# Designing a minibinder against a bacterial acetyltransferase

The target is a bacterial GCN5-related N-acetyltransferase, or possibly one domain of it. The binding site spans several strands, their neighbouring loops and one side of a helix.

Target sequence: MNSPLPSNLELEAVRLKFEKIIHAEPGGELVPYFHFRIIIKNGTDVGHINFKVGNTRHIIMCVGHIGFEIEEKYRGNAYAYYACKALKPLILQHFKKIILTSDPENRPSLKTIEKLGARYLEEIEVPPDDPSYKSGSLRKKRFEWVL

Starting binder, 65 residues: MIEKIEELFKQYMNGEITAEEFQERLKELEDEFNANKDEYSEEMQKIIARIITMVAVAGSAAQKQ

Predicted starting complex, target first:
């Protein structure tokens, strides 16, 4: 009994506009991503959210299934929270639960994850061979979001 | 091929075509891919197959009007 996927992913203050499929990571496993722009009611593009459709070690341990960024001048309006919830129907087509991660010092990301109600799992050291390490992430907090 | 799949999925997500229309055209792209599979590297075949599967699942939930 599957609910239909809405033709646009929308919740409250935001709508997700599909932009592209990202499909290659250097030296990594081939995992496709849905990539969306986050659009608010007046039509302004305030950032992006992506959904990684796979369960590689990199995803499960280091980056999670969802990545997002809200442009600095639009932060403080819960747009990341609304974008994650707006993405829920698409995520449910693939998974019943997903992993979210955050650098331990990234307070805005952690606040979003807490507001979603995700369950804390652990804090880990990022393996040196993971791309996150090369980007400067030494540790990650991992969470499980049951949809 | 990936660009064709992206454009088709974009049309679906923008409400420009129905779920039935999306699935029909995706099947045509899949048939084209399978008929010309030897023109792609093994790595590229895996990528395209995974992308087709990914968008088909996302689009198939709407088996009604």

The binder's helix 1 begins against target F18, K20, I21 and H23. Its helix 3 runs from target H23 and L30 across P32, F34 and V53 to Q93 and H94.

All structures here are computed, and every effect on binding is a prediction rather than a measurement. Each variant makes replacements in the binder and is compared with the working design, the best one so far.

## Helix 3 and the tail

Does the variant with K10→I and A58→W lose affinity for the target?

Result: Yes, predicted affinity falls sharply. I10 keeps the contact K10 has with target F18. The small A58 only grazes the target, whereas W58 presses against its F34, L90 and Q93, and binder M54 loses target I21. The large ring may wedge helix 3 out of place, though I10 could share the blame.

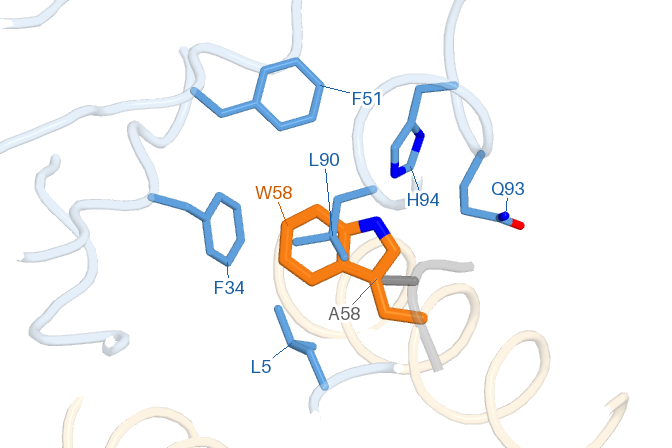
A58→W near target F34, L90, Q93 and H94, with the old side chain gray, the new one orange and target residues blue. These views use one predicted model apiece and draw its polar contacts as dashes; only those that persist from model to model count as bonds in the text.

Would I regret ordering M54→I with K64→G?

Result: Probably; predicted binding gets worse. I54 keeps target P32, F34 and V53 and adds H94, but loses I21, and the binder shifts. G64 gives up a faint contact with target P4. Branched isoleucine may lack the reach of methionine across this hydrophobic patch.

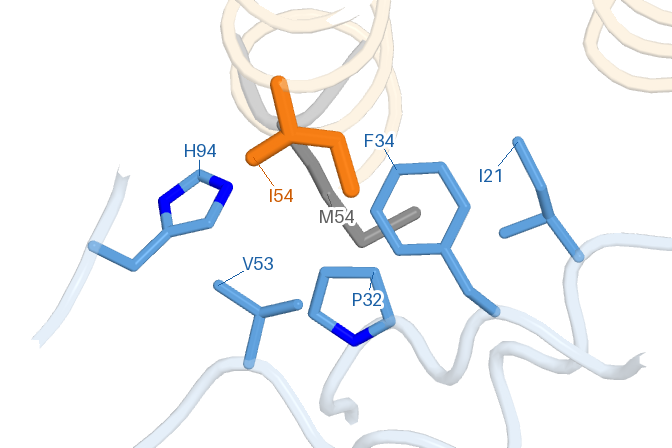
M54→I among target I21, P32, F34, V53 and H94.

If A62→E and K64→R were the only differences from the working design, would binding remain the same?

Result: Yes, it is expected to stay about the same. The old tail residues merely brush the target near P4, and the new ones make no lasting contact, so little seems at stake. The working design stays.

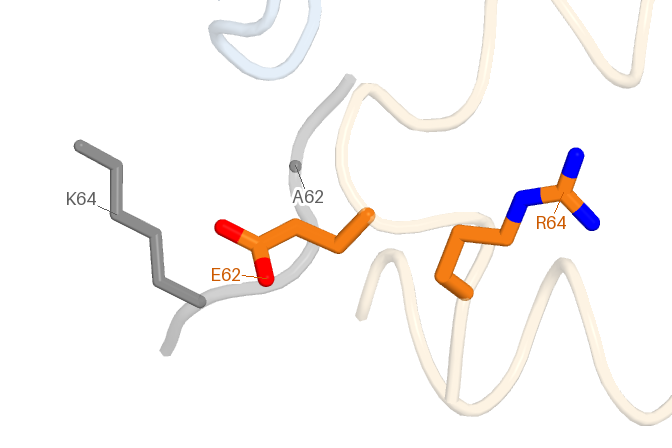
A62→E and K64→R, with the old binder laid onto the new pose and no target residue close enough to draw.

How do E43→A and A58→S alter the way the binder recognises the target?

Result: Predicted recognition improves, and both replacements join the working design. S58 rests against target F34 and hydrogen-bonds to H94, while A43 gives up the contact E43 has with target L30. A small hydroxyl plausibly suits this tight, partly polar spot, although the pair's effects cannot be separated.

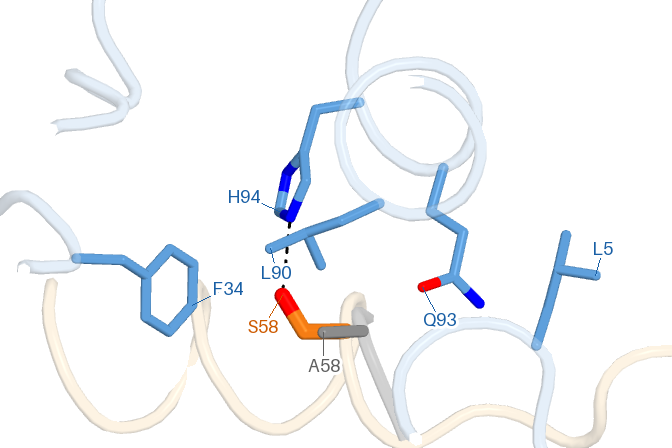
A58→S beside target F34, L90, Q93 and H94.

## Helix 1 and the target's strands

Does the variant with M13→S and S60→Y lose affinity?

Result: Yes, modelled affinity drops. M13 lies against target F18 and F36, and S13 trades these contacts for a backbone hydrogen bond to target S7. Y60, like the serine before it, only skims target Q93. Lost hydrophobic cover on the two aromatic rings is the likelier cause.

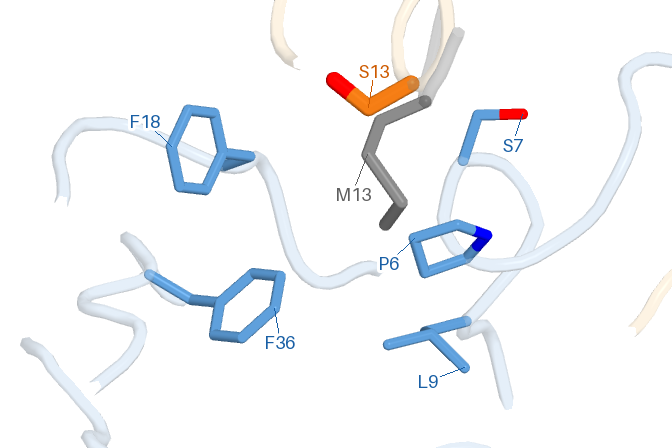
M13→S near target S7, F18 and F36.

Would I regret ordering E6→R, T18→E, A19→L and M44→R together?

Result: Probably; predicted binding is far worse, and the binder cannot be placed reliably. In the working design, E6 contacts target K20 and I21 and hydrogen-bonds to the I21 backbone, while the other replaced residues contribute little or no contact. Arginine beside target K20 might be repelled, but no single cause can be established.

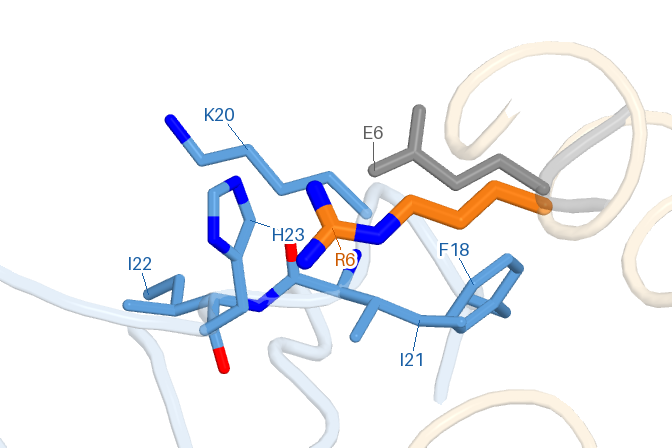
E6→R near target K20, I21 and H23, with the variant laid onto the earlier pose.

With E6→S and G59→A as the only differences, would binding remain the same?

Result: Yes, computed binding is about level, and neither replacement is kept. S6 preserves the hydrogen bond to the backbone of target I21 while losing contact with K20, and A59 just reaches target Q93. This suggests that the bond matters more than glutamate's length or charge.

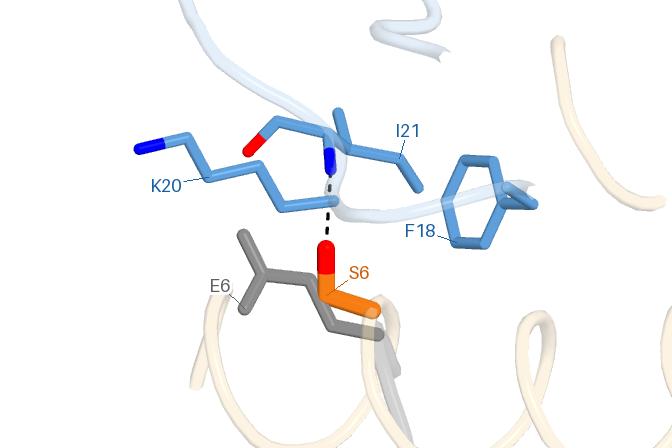
E6→S beside target F18, K20 and I21.

How do E6→V and I47→L alter recognition?

Result: Predicted recognition worsens greatly, and the binder shifts. L47 keeps the contacts I47 has with target H23 and L30. V6 touches target F18 and I21, but its side chain cannot hydrogen-bond to the strand. Losing that anchor is the more plausible explanation.

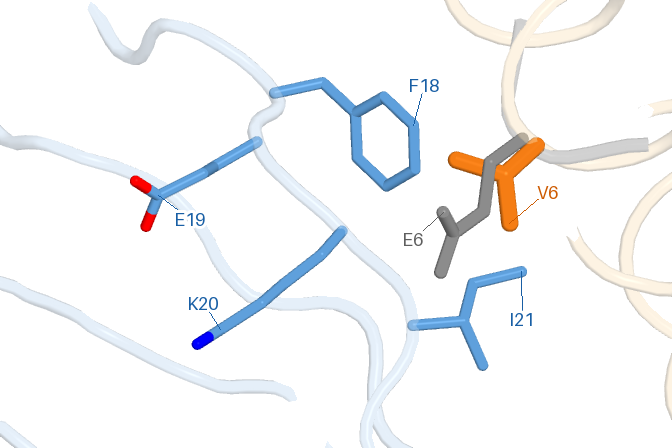
E6→V beside target F18, K20 and I21.

## Helix 3 along the strands and loops

Does the variant with Y12→D, I47→R, M54→F and A62→G lose affinity?

Result: Yes, the predicted loss is large, and no dependable binding position emerges. I47 ordinarily meets target H23 and L30, and M54 covers target I21, P32, F34 and V53, whereas Y12 and A62 are peripheral. A charge at 47 or a rigid ring at 54 could each spoil the fit.

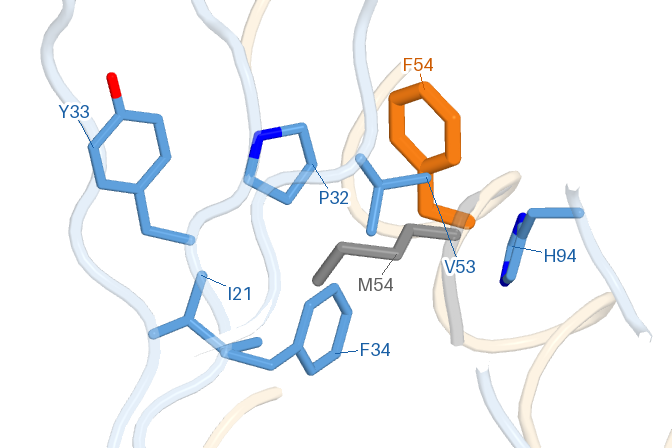
M54→F among target I21, P32, F34, V53 and H94.

Would I regret ordering I2→G, M44→L, I47→P and S58→A?

Result: Probably; modelled binding is much worse, with the binder's placement uncertain. The variant removes I2 and I47, which both contact target H23, and the hydroxyl that bonds to target H94. M44 has only a marginal contact to lose. Proline may also distort helix 3, but the effects are entangled.

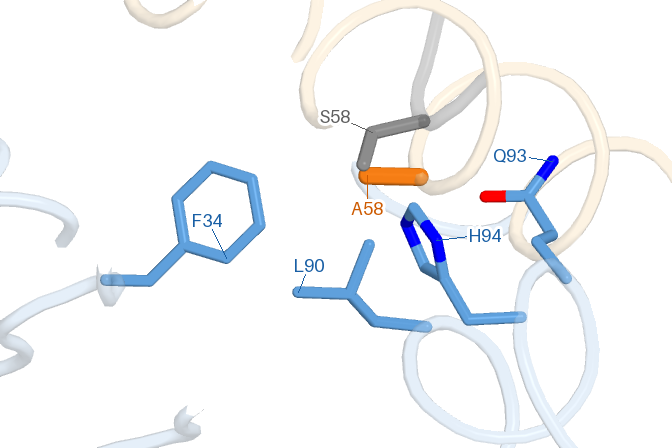
S58→A near target F34, Q93 and H94, with the variant laid onto the earlier pose.

If only I47→D and V55→Y differed from the working design, would binding hold?

Result: No, it is predicted to decrease steeply, and the complex has no trustworthy arrangement. Aspartate brings a charge to where I47 meets target H23 and L30. Tyrosine adds bulk where V55 already touches target F34. Either could be disruptive.

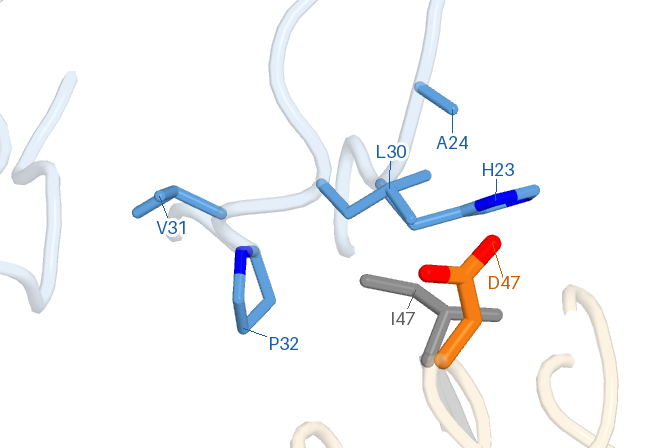
I47→D near target H23, L30, V31 and P32, with the variant laid onto the earlier pose.

How do E6→S and V57→I alter recognition?

Result: Computed recognition improves, and both are carried forward. S6 touches target I21 and keeps the bond to its backbone. I57 meets target Q93 and H94 as valine does, while binder S58 gains a hydrogen bond to Q93 and binder I47 reaches target V31. Since E6→S also appears in a neutral variant, the larger I57 may be what helps, though it is not tested alone.

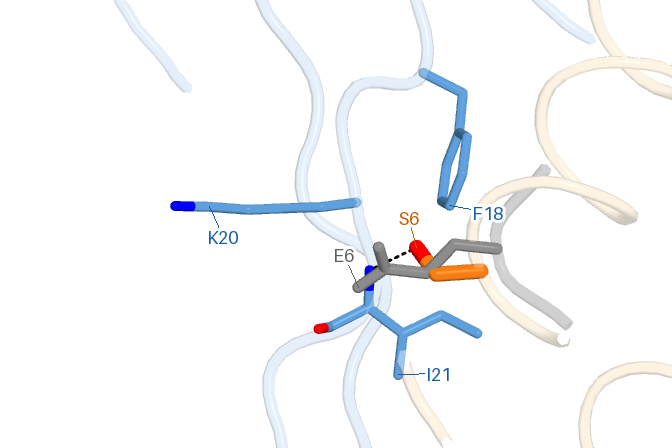
E6→S next to target F18, K20 and I21.

Does the variant with K10→R and I47→N lose affinity?

Result: Yes, expected affinity falls a long way, and the binder moves. R10 retains target F18. I47 nestles among target H23, L30, V31 and P32, but N47 only grazes H23 and A24. A polar amide seems a poor match for this largely nonpolar pocket.

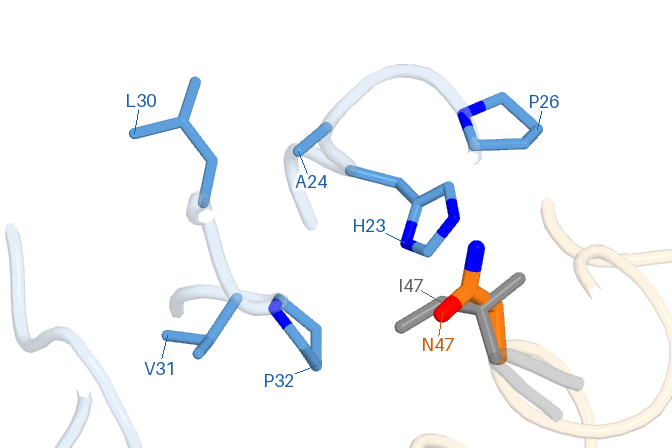
I47→N near target H23, A24, L30, V31 and P32.

Would I regret ordering F9→I, M13→K, I47→G and S58→A?

Result: Probably; predicted binding is far worse, with no reliable placement. Several supports change at once: F9 against target F18 and F34, M13 against target F18 and F36, I47 in its pocket, and the bonds from S58 to target Q93 and H94. Their individual costs remain unknown.

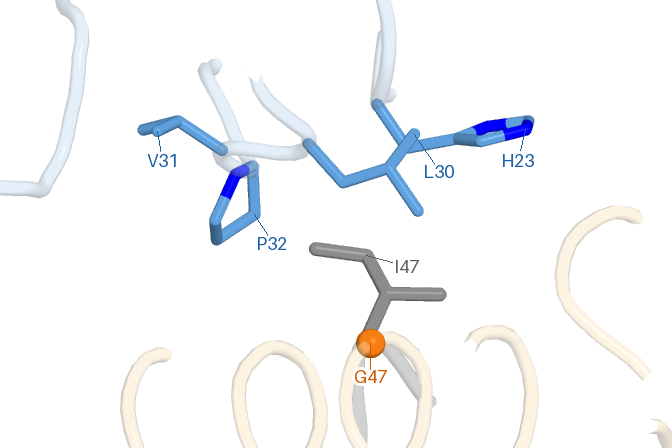
I47→G near target H23, L30, V31 and P32, with the variant laid onto the earlier pose.

With only R50→H and M54→N changed, would binding remain the same?

Result: No, it is predicted to decrease markedly, and the binder shifts. H50 keeps arginine's contact with target P32 and its bond to the V53 backbone. N54 gains a hydrogen bond to target H94 but abandons I21, P32 and F34. The new bond apparently cannot repay the lost hydrophobic contact.

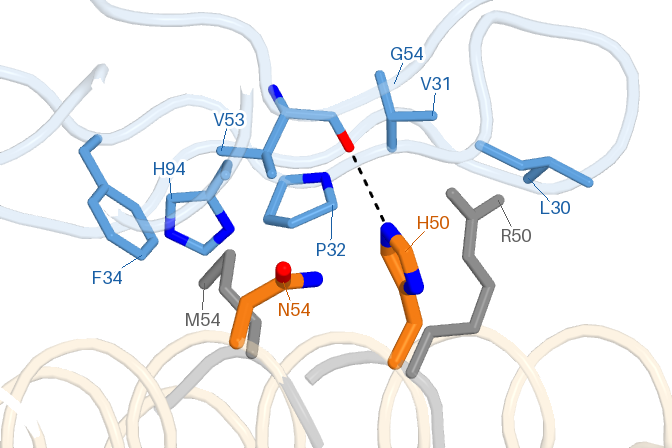
M54→N and R50→H near target P32, F34, V53 and H94.

## The rim of the interface

How do I2→V, N14→D, I47→L and A61→G alter recognition?

Result: Modelled recognition improves, and all four enter the working design. D14 forms a salt bridge with target K17, where N14 has no steady partner, perhaps offsetting the like charge of nearby binder K10. L47 holds target H23, L30 and P32, and binder R50 now reaches target E29. V2 lets go of target H23, and G61 brushes target P4. No replacement earns the credit alone, but leucine is evidently tolerated at 47, which points again to V6 in the earlier pairing.

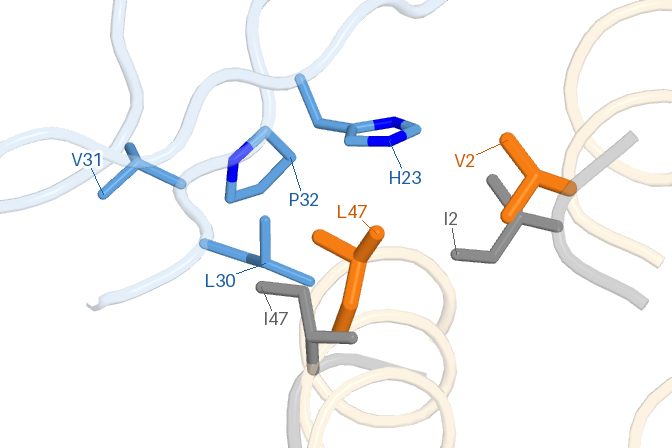
I47→L and I2→V near target H23, L30, V31 and P32.

Does the variant with F9→V, K10→I, R50→F and I57→N lose affinity?

Result: Yes, predicted affinity is lower, and the binder repositions. F50 touches target P32 and V53 but forfeits arginine's salt bridge with E29 and its bond to the L30 backbone. V9 loses target F34, I10 keeps target F18, and N57 leaves target Q93 and H94 for N2. Any of the losses could contribute.

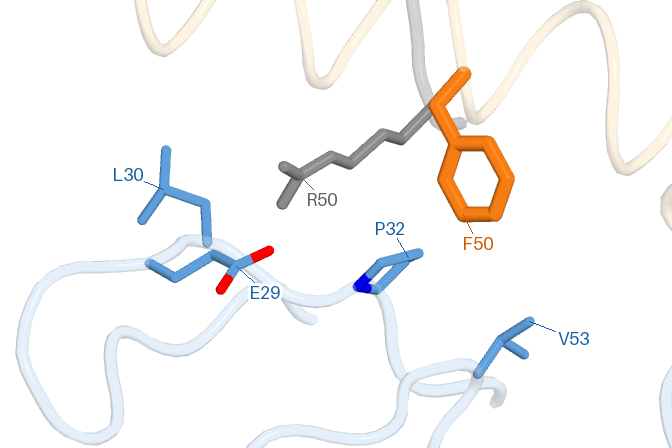
R50→F near target E29, L30, P32 and V53.

Would I regret ordering E7→D with Y12→F?

Result: Not really; predicted binding is essentially unchanged, and the working design stands. Neither residue at 7 engages the target. F12 loses the contact Y12 has with target P6, which therefore seems dispensable.

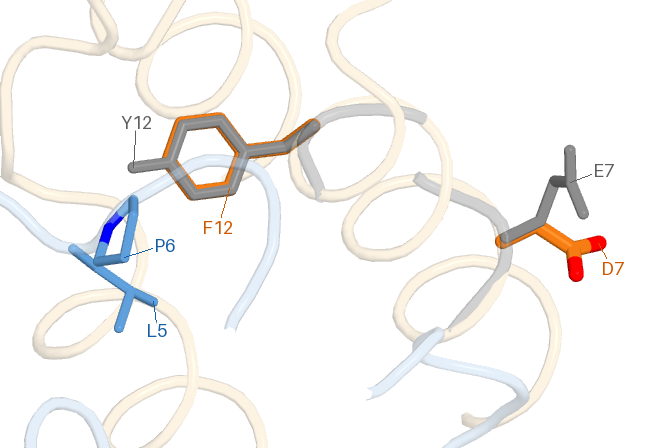
Y12→F and E7→D, with target L5 and P6.

## What this target wants

The best design carries I2→V, E6→S, N14→D, E43→A, I47→L, V57→I, A58→S and A61→G. It is predicted to bind far better than the start, with a confidently modelled interface.

Final sequence: MVEKISELFKQYMDGEITAEEFQERLKELEDEFNANKDEYSEAMQKLIARIITMVAISGSGAQKQ

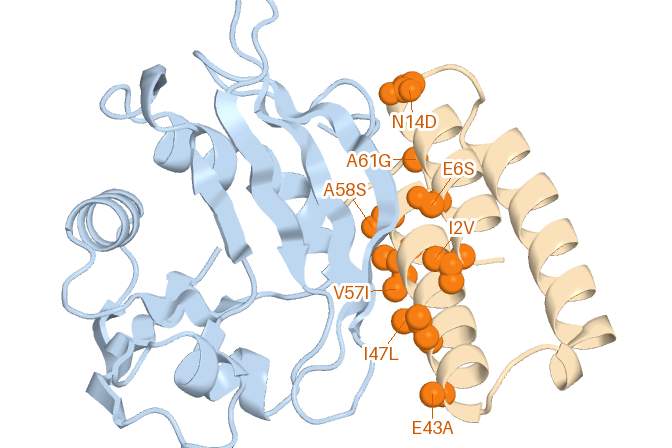
The final complex, with the target pale blue, the binder pale orange and side chains that differ from the start as orange spheres.

The predictions favor a hydrophobic centre, though each preference is inferred from combined replacements. Binder F9 and M13 cover the target's F18, F34 and F36. Isoleucine or leucine at 47 fits against target H23, L30 and P32, while I51 and a flexible M54 meet target I21 and P32. I57 lies against target Q93 and H94.

Around that centre, they favor well-placed polar groups: serine or glutamate at 6 for the backbone of target I21, aspartate at 14 for target K17, arginine at 50 for target E29, and a small serine at 58 for target Q93 and H94.

They argue against charged or polar residues, glycine or proline at 47, polar residues at 13, replacing M54, valine or arginine at 6, and a bulky ring at 58. Binder positions 7, 62 and 64 appear to offer little leverage.